User: I have an antibody Fv designed against the ribosomal silencing factor RsfS from a Melainabacteria organism.

Target: MGLNDLDFAFIAANAANEKKGENILLLDVSKLTVISDYFLIVTAKSIPQIEAISKHIEETLLKLNYKMISKEGFVGSNWIVLDFGNLIVHIMSEKERNYYKLERFWSNGIIIDKKKWEKAS

Starting design: VH: EVQLQESGPGLVQPSQSLSITCTVSGFSLTSNSIHWVRQSPGKGLEWLGVIGSKGRTAYNAAFISRLSISKDNSKSQVFFKMNSLQTNDTAIYFCVRLQYLGYNKAYWGQGTLVTVSA VL: DVLMTQTPLSLPVSLGDQASISCRSSQTVEDFFGDNTLEWYLQKPGQSPKLLIYKASNRASGVPDRFSGSGSGTDFTLKISRVEAADLGVYYCFQRQLDRYTFGGGTKLEIK

Computed backbone of the complex, before any changes:
């Protein structure tokens, strides 16, 4: 397949949406750091939902040979991070995602509009 | 298994250029960044620069005028070049894989000693 | 660039003492999520630096609980509650905010 990292970021965002992830935010950080290109931030209502979203994103991307480098956070964690290199996915509870952190996001990254990544239903 | 190995000249004369090759295995340069750090007597550790997965670079401001980092993804090699060496550039030079997250593992090469002497 | 100032530069101790090392940054060192990107490393002679503490206060795997990190904003502290011989060496703080990576100047922990 001729998919690039932005395509995989879109696929990951839709996978999160399929598992009812909330406040899904996709950021282009390529002008802020040389370490990665895209951050995907997902809020979940419960620990089981965090696990379900995490599993679904990982499995969906694995089917397309987009390999995960590392994963942080354990079963029962309020915050899981999936590191795919050029795409970093954060899945966190509402309590872990606070206004102060979101405000810093807005000032530091370029938001990719939901209309650009969301599949038509 | 993640491994990084530096290969450099050992001895360099003042005013010459330094070239070091970092060869990596156990991970891909297309999805990882590589940092360069040196350790000199009396100055300790200094971060020099980084090359990202897409080839973008960032350098310590003190070195930006004479430092160039590049890579060859197909050979799993990162190239460090520093011009106009002086005796105070004598140091152990490391290539380092730092993962994105601050609570990640850092993987350091063994380092290569470079002595700058007439 | 972010300046990292470590104090003291040399810290002589007796075995069993408590040790405290300070690191001050010229600006906040938070990542996109507001987490402090402050790390502490220990380097023993002839070895590569080893990570002790990440995100200011979290111990890396295998690090004894006598090591503790604290602080936020621009002021950070590493404490060793009971110094052992294995703890001797040079300690570095390190920040990694947005490609502005900086080590502190180091603190040598040595026997009185």
């Amino acid at each position: 397949m001729g998919l690039n990292d932005l395509d995989f970021a879109f696929i990951a965002a839709n996978a999160a949406n399929e598992k009812k992830g909330e406040n899904i935010l996709l950021l282009d950080v390529s002008k802020l750091t040389v370490i990665s290109d895209y951050f995907l931030i997902v809020t979940a209502k419960s620990i089981p939902q965090i696990e379900a979203i995490s599993k679904h994103i990982e499995e969906t991307l694995l089917k397309l040979n987009y390999k995960m480098i590392s994963k942080e956070g354990f079963v029962g964690s309020n915050w899981i991070v999936l590191d795919f290199g050029n795409l970093i996915v954060h899945i966190m509870s509402e309590k872990e995602r606070n206004y102060y952190k979101l405000e810093r996001f807005w000032s530091n990254g370029i938001i990719i509009d939901k209309k650009k990544w969301e599949k038509a239903s | 298994e993640v491994q990084l190995q530096e290969s450099g000249p050992g001895l360099v004369q003042p005013s010459q250029s330094l070239s070091i090759t970092c060869t990596v295995s156990g991970f891909s340069l297309t999805s990882n960044s590589i940092h360069w750090v040196r350790q000199s007597p009396g100055k300790g550790l200094e971060w020099l620069g980084v090359i990202g997965s897409k080839g973008r670079t960032a350098y310590n401001a003190a070195f930006i005028s004479r430092l160039s980092i590049s890579k060859d993804n197909s050979k799993s090699q990162v190239f460090f070049k520093m011009n106009s060496l002086q005796t105070n550039d004598t140091a152990i030079y490391f290539c380092v894989r730092l993962q994105y997250l601050g609570y990640n593992k850092a993987y350091w090469g063994q380092g290569t000693l470079v002595t700058v002497s007439a | 660039d972010v300046l990292m100032t470590q104090t003291p530069l040399s810290l002589p101790v007796s075995l069993g003492d408590q040790a405290s090392i300070s690191c001050r940054s010229s600006q906040t060192v938070e990542d996109f999520f507001g987490d402090n990107t402050l790390e502490w490393y220990l380097q023993k002679p002839g070895q590569s630096p080893k990570l002790l503490i990440y995100k200011a206060s979290n111990r890396a795997s295998g690090v004894p609980d006598r090591f503790s990190g604290s602080g936020s904003g621009t002021d950070f502290t590493l404490k060793i509650s009971r110094v052992e011989a294995a703890d001797l060496g040079v300690y570095y703080c390190f920040q990694r905010q947005l490609d502005r990576y900086t080590f502190g100047g180091g603190t040598k922990l040595e026997i009185k």

How does it sit?

Expert: The structures and binding outcomes here are all computational estimates, with nothing measured. Numbering runs sequentially along each chain, not by an antibody scheme.

Heavy-chain CDR-H2 meets a target loop spanning S30 to D37, with K54 and R56 facing acidic residues. Heavy-chain Y100 and L101 in CDR-H3 lie on the target's β-sheet. Light-chain F32 and F33 in CDR-L1 sit between that sheet and a helix, while light-chain D99 in CDR-L3 reaches target T33 and V34.

User: Each round is compared with the best design so far, the incumbent. Might heavy-chain K54Y + T57E be expected to bind more poorly?

Expert: Yes, far poorer binding is expected. Heavy-chain K54 forms salt bridges with target D5 and D37, while T57 only grazes target V34. The variant cannot be placed reliably. Removing a positive charge and adding a negative one near an acidic patch is a plausible cause, though the replacements are not separated.

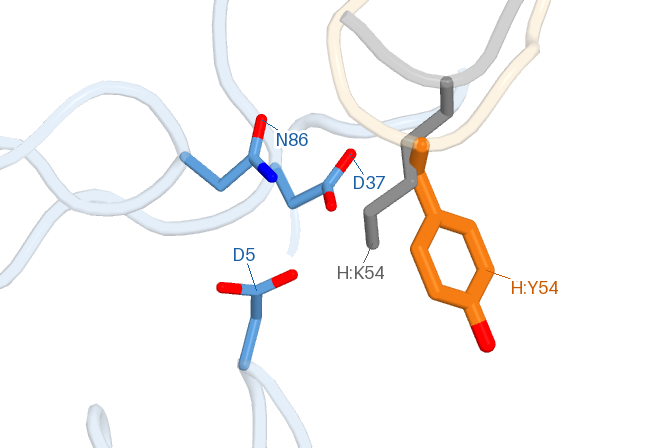
Heavy-chain K54Y near target D5, D37 and N86, with the old side chain gray, the new one orange and target residues blue. These views use one predicted model apiece and draw its polar contacts as dashes; some don't hold up in repeat predictions, and the text doesn't count them.

User: After heavy-chain R56E, how well does the Fv bind?

Expert: Probably far less well. The arginine hydrogen-bonds to the backbone of target S30 and T33, rests against S30 and V34, and pairs with D37. With glutamate, no dependable complex emerges. Its side chain cannot donate those hydrogen bonds and would likely repel the aspartate.

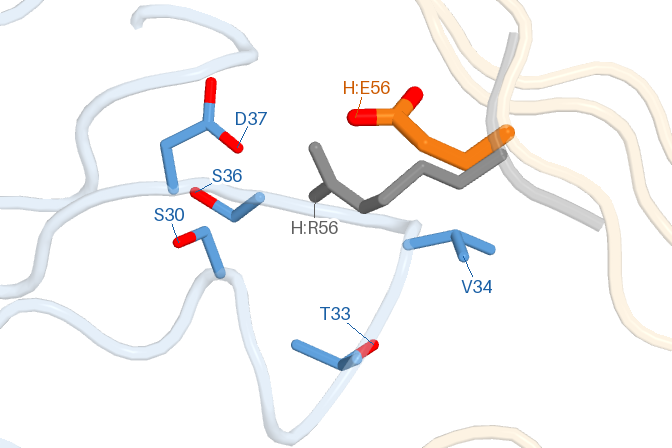
Heavy-chain R56E with target S30, T33, V34, S36 and D37.

User: What consequence does heavy-chain N104P + light-chain F32Y have for binding?

Expert: Predicted binding becomes much weaker. Heavy-chain N104 only brushes target E72, whereas light-chain F32 nestles among target V29, L32, F39, F105 and N108. The variant's placement is uncertain. Proline might distort CDR-H3, or the added hydroxyl might suit a greasy site poorly.

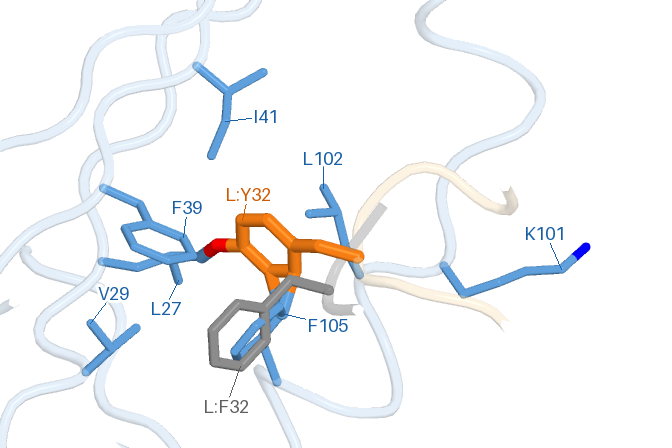
Light-chain F32Y among target residues including V29, F39 and F105.

User: Is heavy-chain S53A + Y100F a stronger or weaker binder than the incumbent?

Expert: Neither; it is predicted to be about on par. Alanine gives up the serine's hydrogen bond to target N86. Phenylalanine keeps the tyrosine's contact with target F39 and I88, trading H90 for I35. Neither hydroxyl seems essential here.

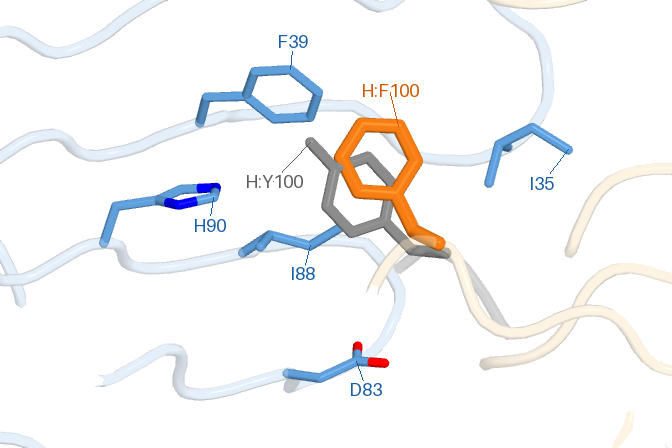
Heavy-chain Y100F with target I35, F39, D83, I88 and H90.

User: Might heavy-chain S33P + Y103E be expected to bind more poorly?

Expert: No; binding should be similar. Proline in CDR-H1 leans on target I35, which serine hardly reaches, while glutamate loses the tyrosine's contact with target E72. Elsewhere, light-chain K55 gains a salt bridge to target E72 and light-chain D99 loses its hydrogen bond to target T33. Gains and losses may cancel.

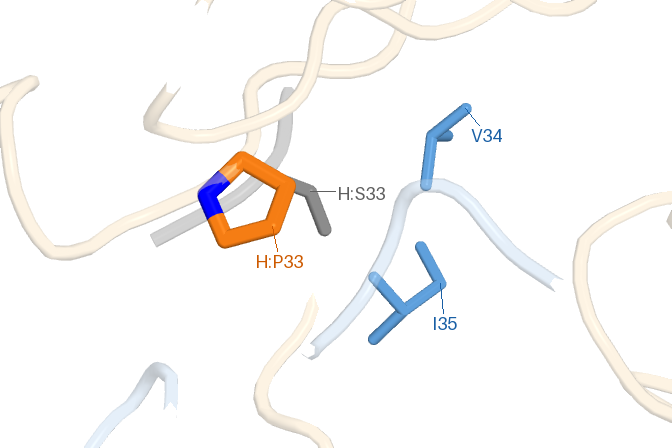
Heavy-chain S33P beside target V34 and I35.

User: After light-chain Y101P, how well does the Fv bind?

Expert: Probably less well. This CDR-L3 tyrosine only skims target I35, and proline makes no lasting contact. Light-chain F33 also slips off target F39 and I41, suggesting that the tyrosine helps position neighbouring loops.

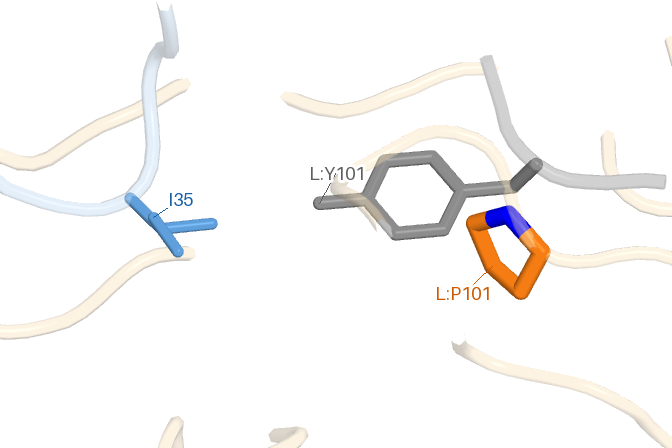
Light-chain Y101P near target I35.

User: What consequence does heavy-chain Y100T + light-chain L98R have?

Expert: Binding is predicted to weaken. Threonine touches target I35 and I88 but misses F39 and H90, which the tyrosine covers. Light-chain L98 has only a glancing contact with target L32, and arginine finds no stable partner. Losing the ring is a plausible cause, but either replacement could contribute.

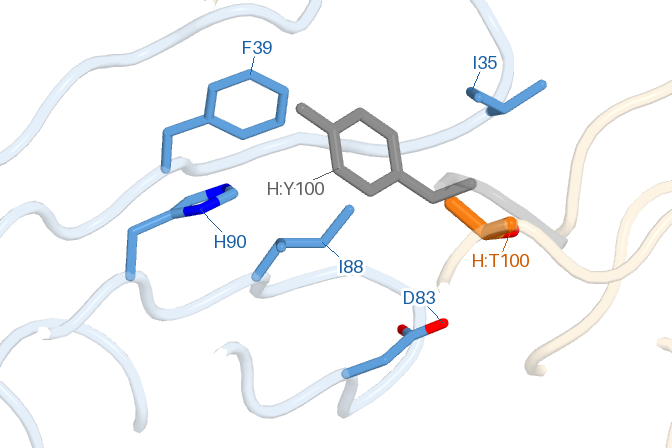
Heavy-chain Y100T with target I35, F39, D83, I88 and H90.

User: Is heavy-chain R56E + L101N stronger or weaker than the incumbent?

Expert: Much weaker by prediction, with no trustworthy arrangement on the target. Heavy-chain L101 normally lies against target E72 and V81, and asparagine is more polar. But R56E alone already does comparable damage, so this round says little about L101N.

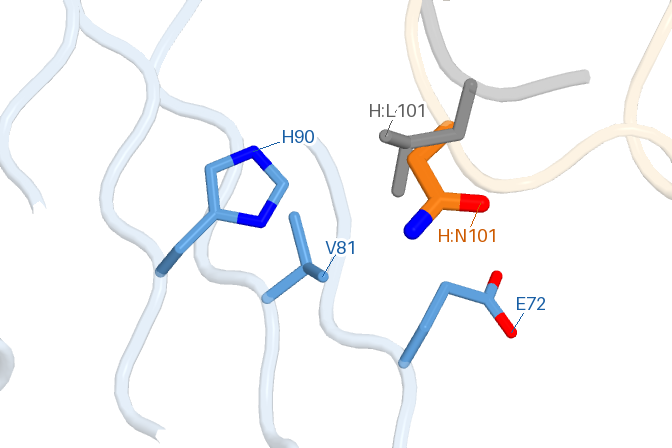
Heavy-chain L101N near target E72, V81 and H90.

User: Might heavy-chain K54T + light-chain D99H be expected to bind more poorly?

Expert: Yes, far more poorly, and the modelled complex is unreliable. Threonine cannot reproduce the lysine's salt bridges to target D5 and D37. Histidine replaces an aspartate that hydrogen-bonds to target T33 and the V34 backbone. Either change could loosen the hold on that loop.

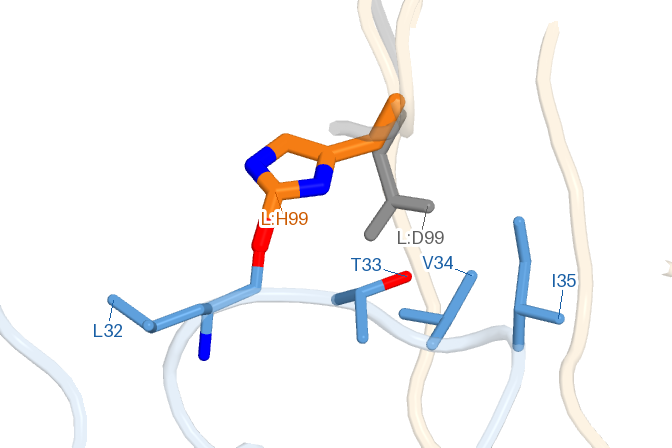
Light-chain D99H beside target L32, T33, V34 and I35.

User: After heavy-chain Y100L + light-chain F33S, how well does the Fv bind?

Expert: Probably far less well. Heavy-chain Y100 covers target F39, I88 and H90, and light-chain F33 fits among target F39, I41, W79, H90 and F105. Without these rings, the Fv has no convincing placement. Too much of the hydrophobic centre is probably gone, though each replacement's share is unknown.

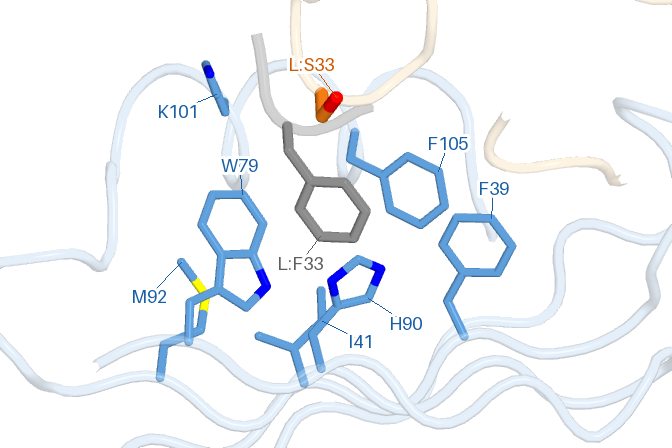
Light-chain F33S among target residues including F39, I41, W79, H90 and F105.

User: What consequence does heavy-chain L101V have?

Expert: Predicted binding becomes stronger, making this the incumbent. Valine keeps the leucine's contacts with target E72 and V81, adds S70, K71 and D83, and hydrogen-bonds through its backbone to S70. Heavy-chain G102 and Y103 gain hydrogen bonds to target E72 and G73, respectively. The shorter, branched side chain seems to let CDR-H3 settle closer to the strand.

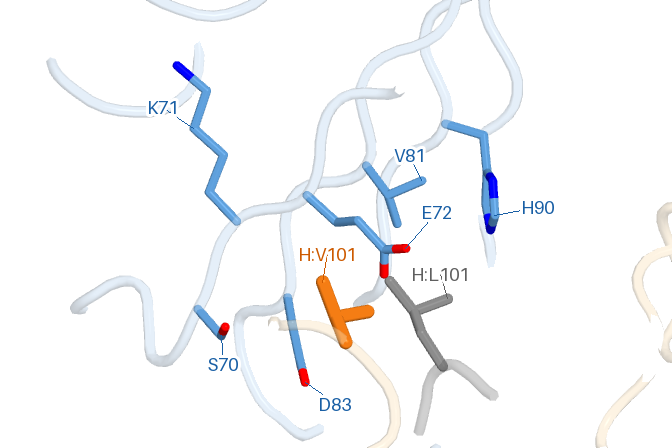
Heavy-chain L101V with target S70, K71, E72, V81, D83 and H90.

User: Is heavy-chain Y103P stronger or weaker than this incumbent?

Expert: Weaker, the prediction says. The tyrosine rests on target E72 and hydrogen-bonds to the G73 backbone, and proline does neither. Heavy-chain G102 and K105 also lose their links to target E72. The cost probably comes from disturbing contacts this stretch makes in the current design.

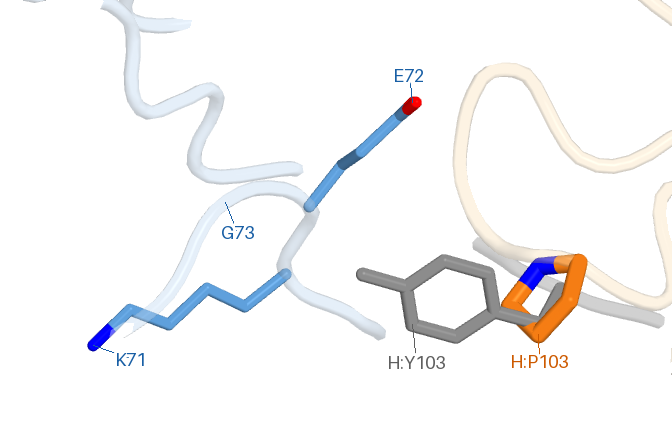
Heavy-chain Y103P near target K71, E72 and G73.

User: Might heavy-chain S53G + light-chain R100L be expected to bind more poorly?

Expert: No; it should bind better, and both replacements join L101V in the incumbent. Glycine drops the serine's hydrogen bond to target N86, and neither arginine nor leucine at light-chain 100 engages the target consistently. Heavy-chain A58 now meets target V34, while heavy-chain G102 and Y103 let go of target E72 and G73. These contacts do not readily explain the gain.

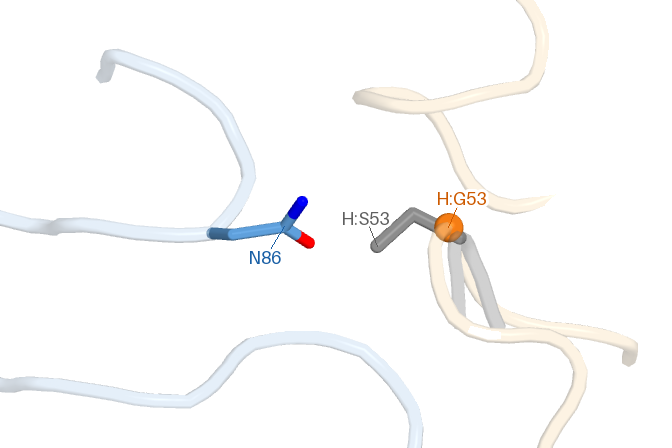
Heavy-chain S53G beside target N86.

User: After heavy-chain G53L + light-chain F33N, how well does the Fv bind?

Expert: Probably far less well. Leucine adds contact with target G85 and N86, but heavy-chain T30 loses its hydrogen bond to target N86. Asparagine keeps target W79 and hydrogen-bonds to the E96 and N98 backbone, yet abandons the phenylalanine's other partners, including F39, I41 and L102. An emptied hydrophobic pocket, crowding in CDR-H2, or both could be responsible.

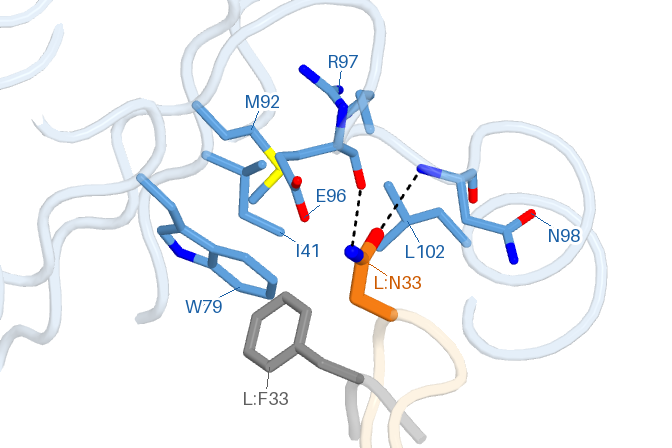
Light-chain F33N among target residues including I41, W79, E96, N98 and L102.

User: What consequence does heavy-chain Y103P + light-chain D35R have?

Expert: Binding is predicted to strengthen, and both replacements enter the incumbent. Light-chain D35 in CDR-L1 hardly reaches target Y100, whereas arginine forms a salt bridge with target E72 and lies against W79. Heavy-chain Y100 also gains a hydrogen bond to target H90. Heavy-chain Y103 is already disengaged in the incumbent, so proline may now cost little. The arginine offers an appealing explanation, but it is not tried alone.

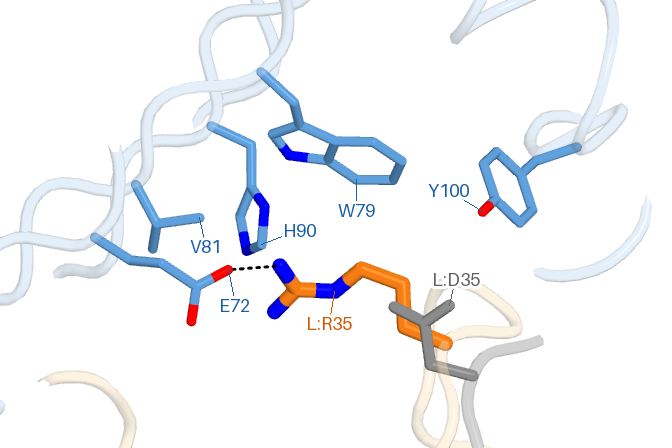
Light-chain D35R with target E72, W79, V81, H90 and Y100.

User: Is heavy-chain V101T stronger or weaker than the incumbent?

Expert: Neither; predicted binding is about level, so valine stays. Threonine keeps contact with target E72 and V81 and hydrogen-bonds to S70 and D83, though it no longer lies against K71. The shared compact, branched shape may matter more than polarity.

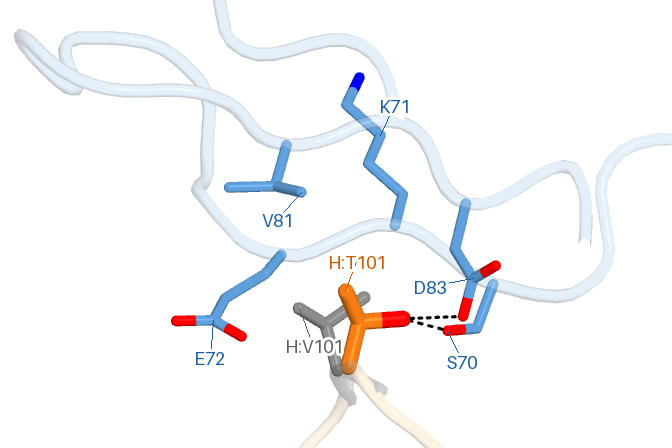
Heavy-chain V101T with target S70, K71, E72, V81 and D83.

User: Might light-chain F32P be expected to bind more poorly?

Expert: No; binding should be similar, and the incumbent stays. Proline gives up the phenylalanine's contacts with target V29, L32, F39 and W106 and rests on F105, which light-chain L98 now also reaches. That may compensate, and it suggests an aromatic ring is optional here.

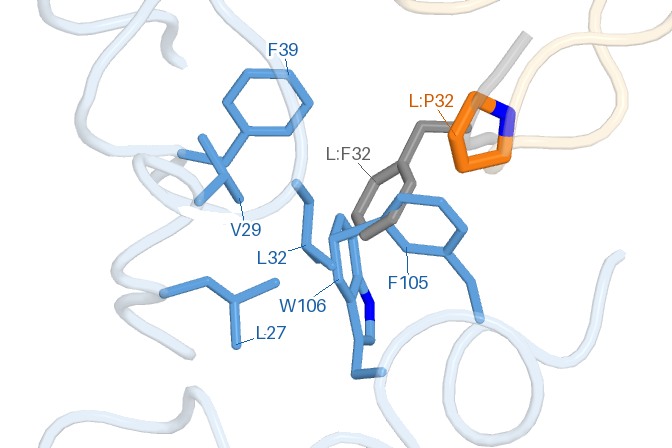
Light-chain F32P with target L27, V29, L32, F39, F105 and W106.

User: Which design is best overall, and what does this target want?

Expert: The best carries heavy-chain S53G + L101V + Y103P and light-chain D35R + R100L. It is predicted to bind far better than the start, with a confidently modelled interface.

Final design: VH: EVQLQESGPGLVQPSQSLSITCTVSGFSLTSNSIHWVRQSPGKGLEWLGVIGGKGRTAYNAAFISRLSISKDNSKSQVFFKMNSLQTNDTAIYFCVRLQYVGPNKAYWGQGTLVTVSA VL: DVLMTQTPLSLPVSLGDQASISCRSSQTVEDFFGRNTLEWYLQKPGQSPKLLIYKASNRASGVPDRFSGSGSGTDFTLKISRVEAADLGVYYCFQRQLDLYTFGGGTKLEIK

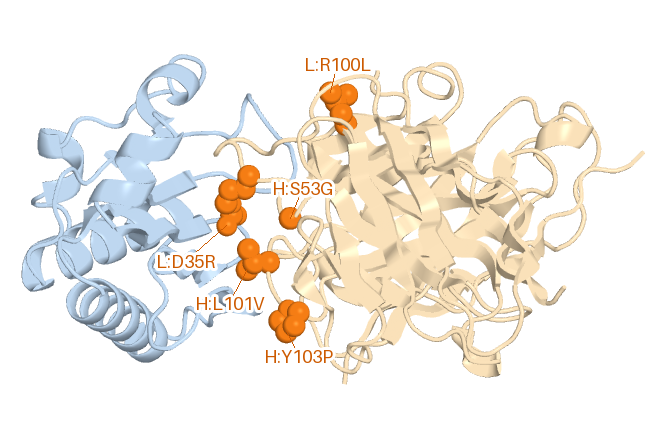
The whole final complex, with the target pale blue, the binder pale orange and side chains that differ from the start as orange spheres.

The predictions favor positive charge facing the target's acidic residues: heavy-chain K54 at D5 and D37, heavy-chain R56 at D37, and light-chain R35 and K55 at E72. The case for R56 is clearest, because it is changed alone. Light-chain D99 supplies hydrogen bonds to target T33 and V34.

On the sheet around target F39, I41, I88 and H90, they favor aromatic rings at heavy-chain 100 and light-chain 33, although that evidence comes from paired replacements. Heavy-chain 101 suits compact valine or threonine against the target strand from S70 to E72. Small residues are tolerated at heavy-chain 53, and light-chain 32 accepts phenylalanine or proline.

They argue against acidic side chains facing target D37, small polar substitutes for the central rings, and proline at light-chain 101. Proline at heavy-chain 103 depends on context, appearing costly while the tyrosine engages the target and acceptable alongside light-chain R35 once it does not.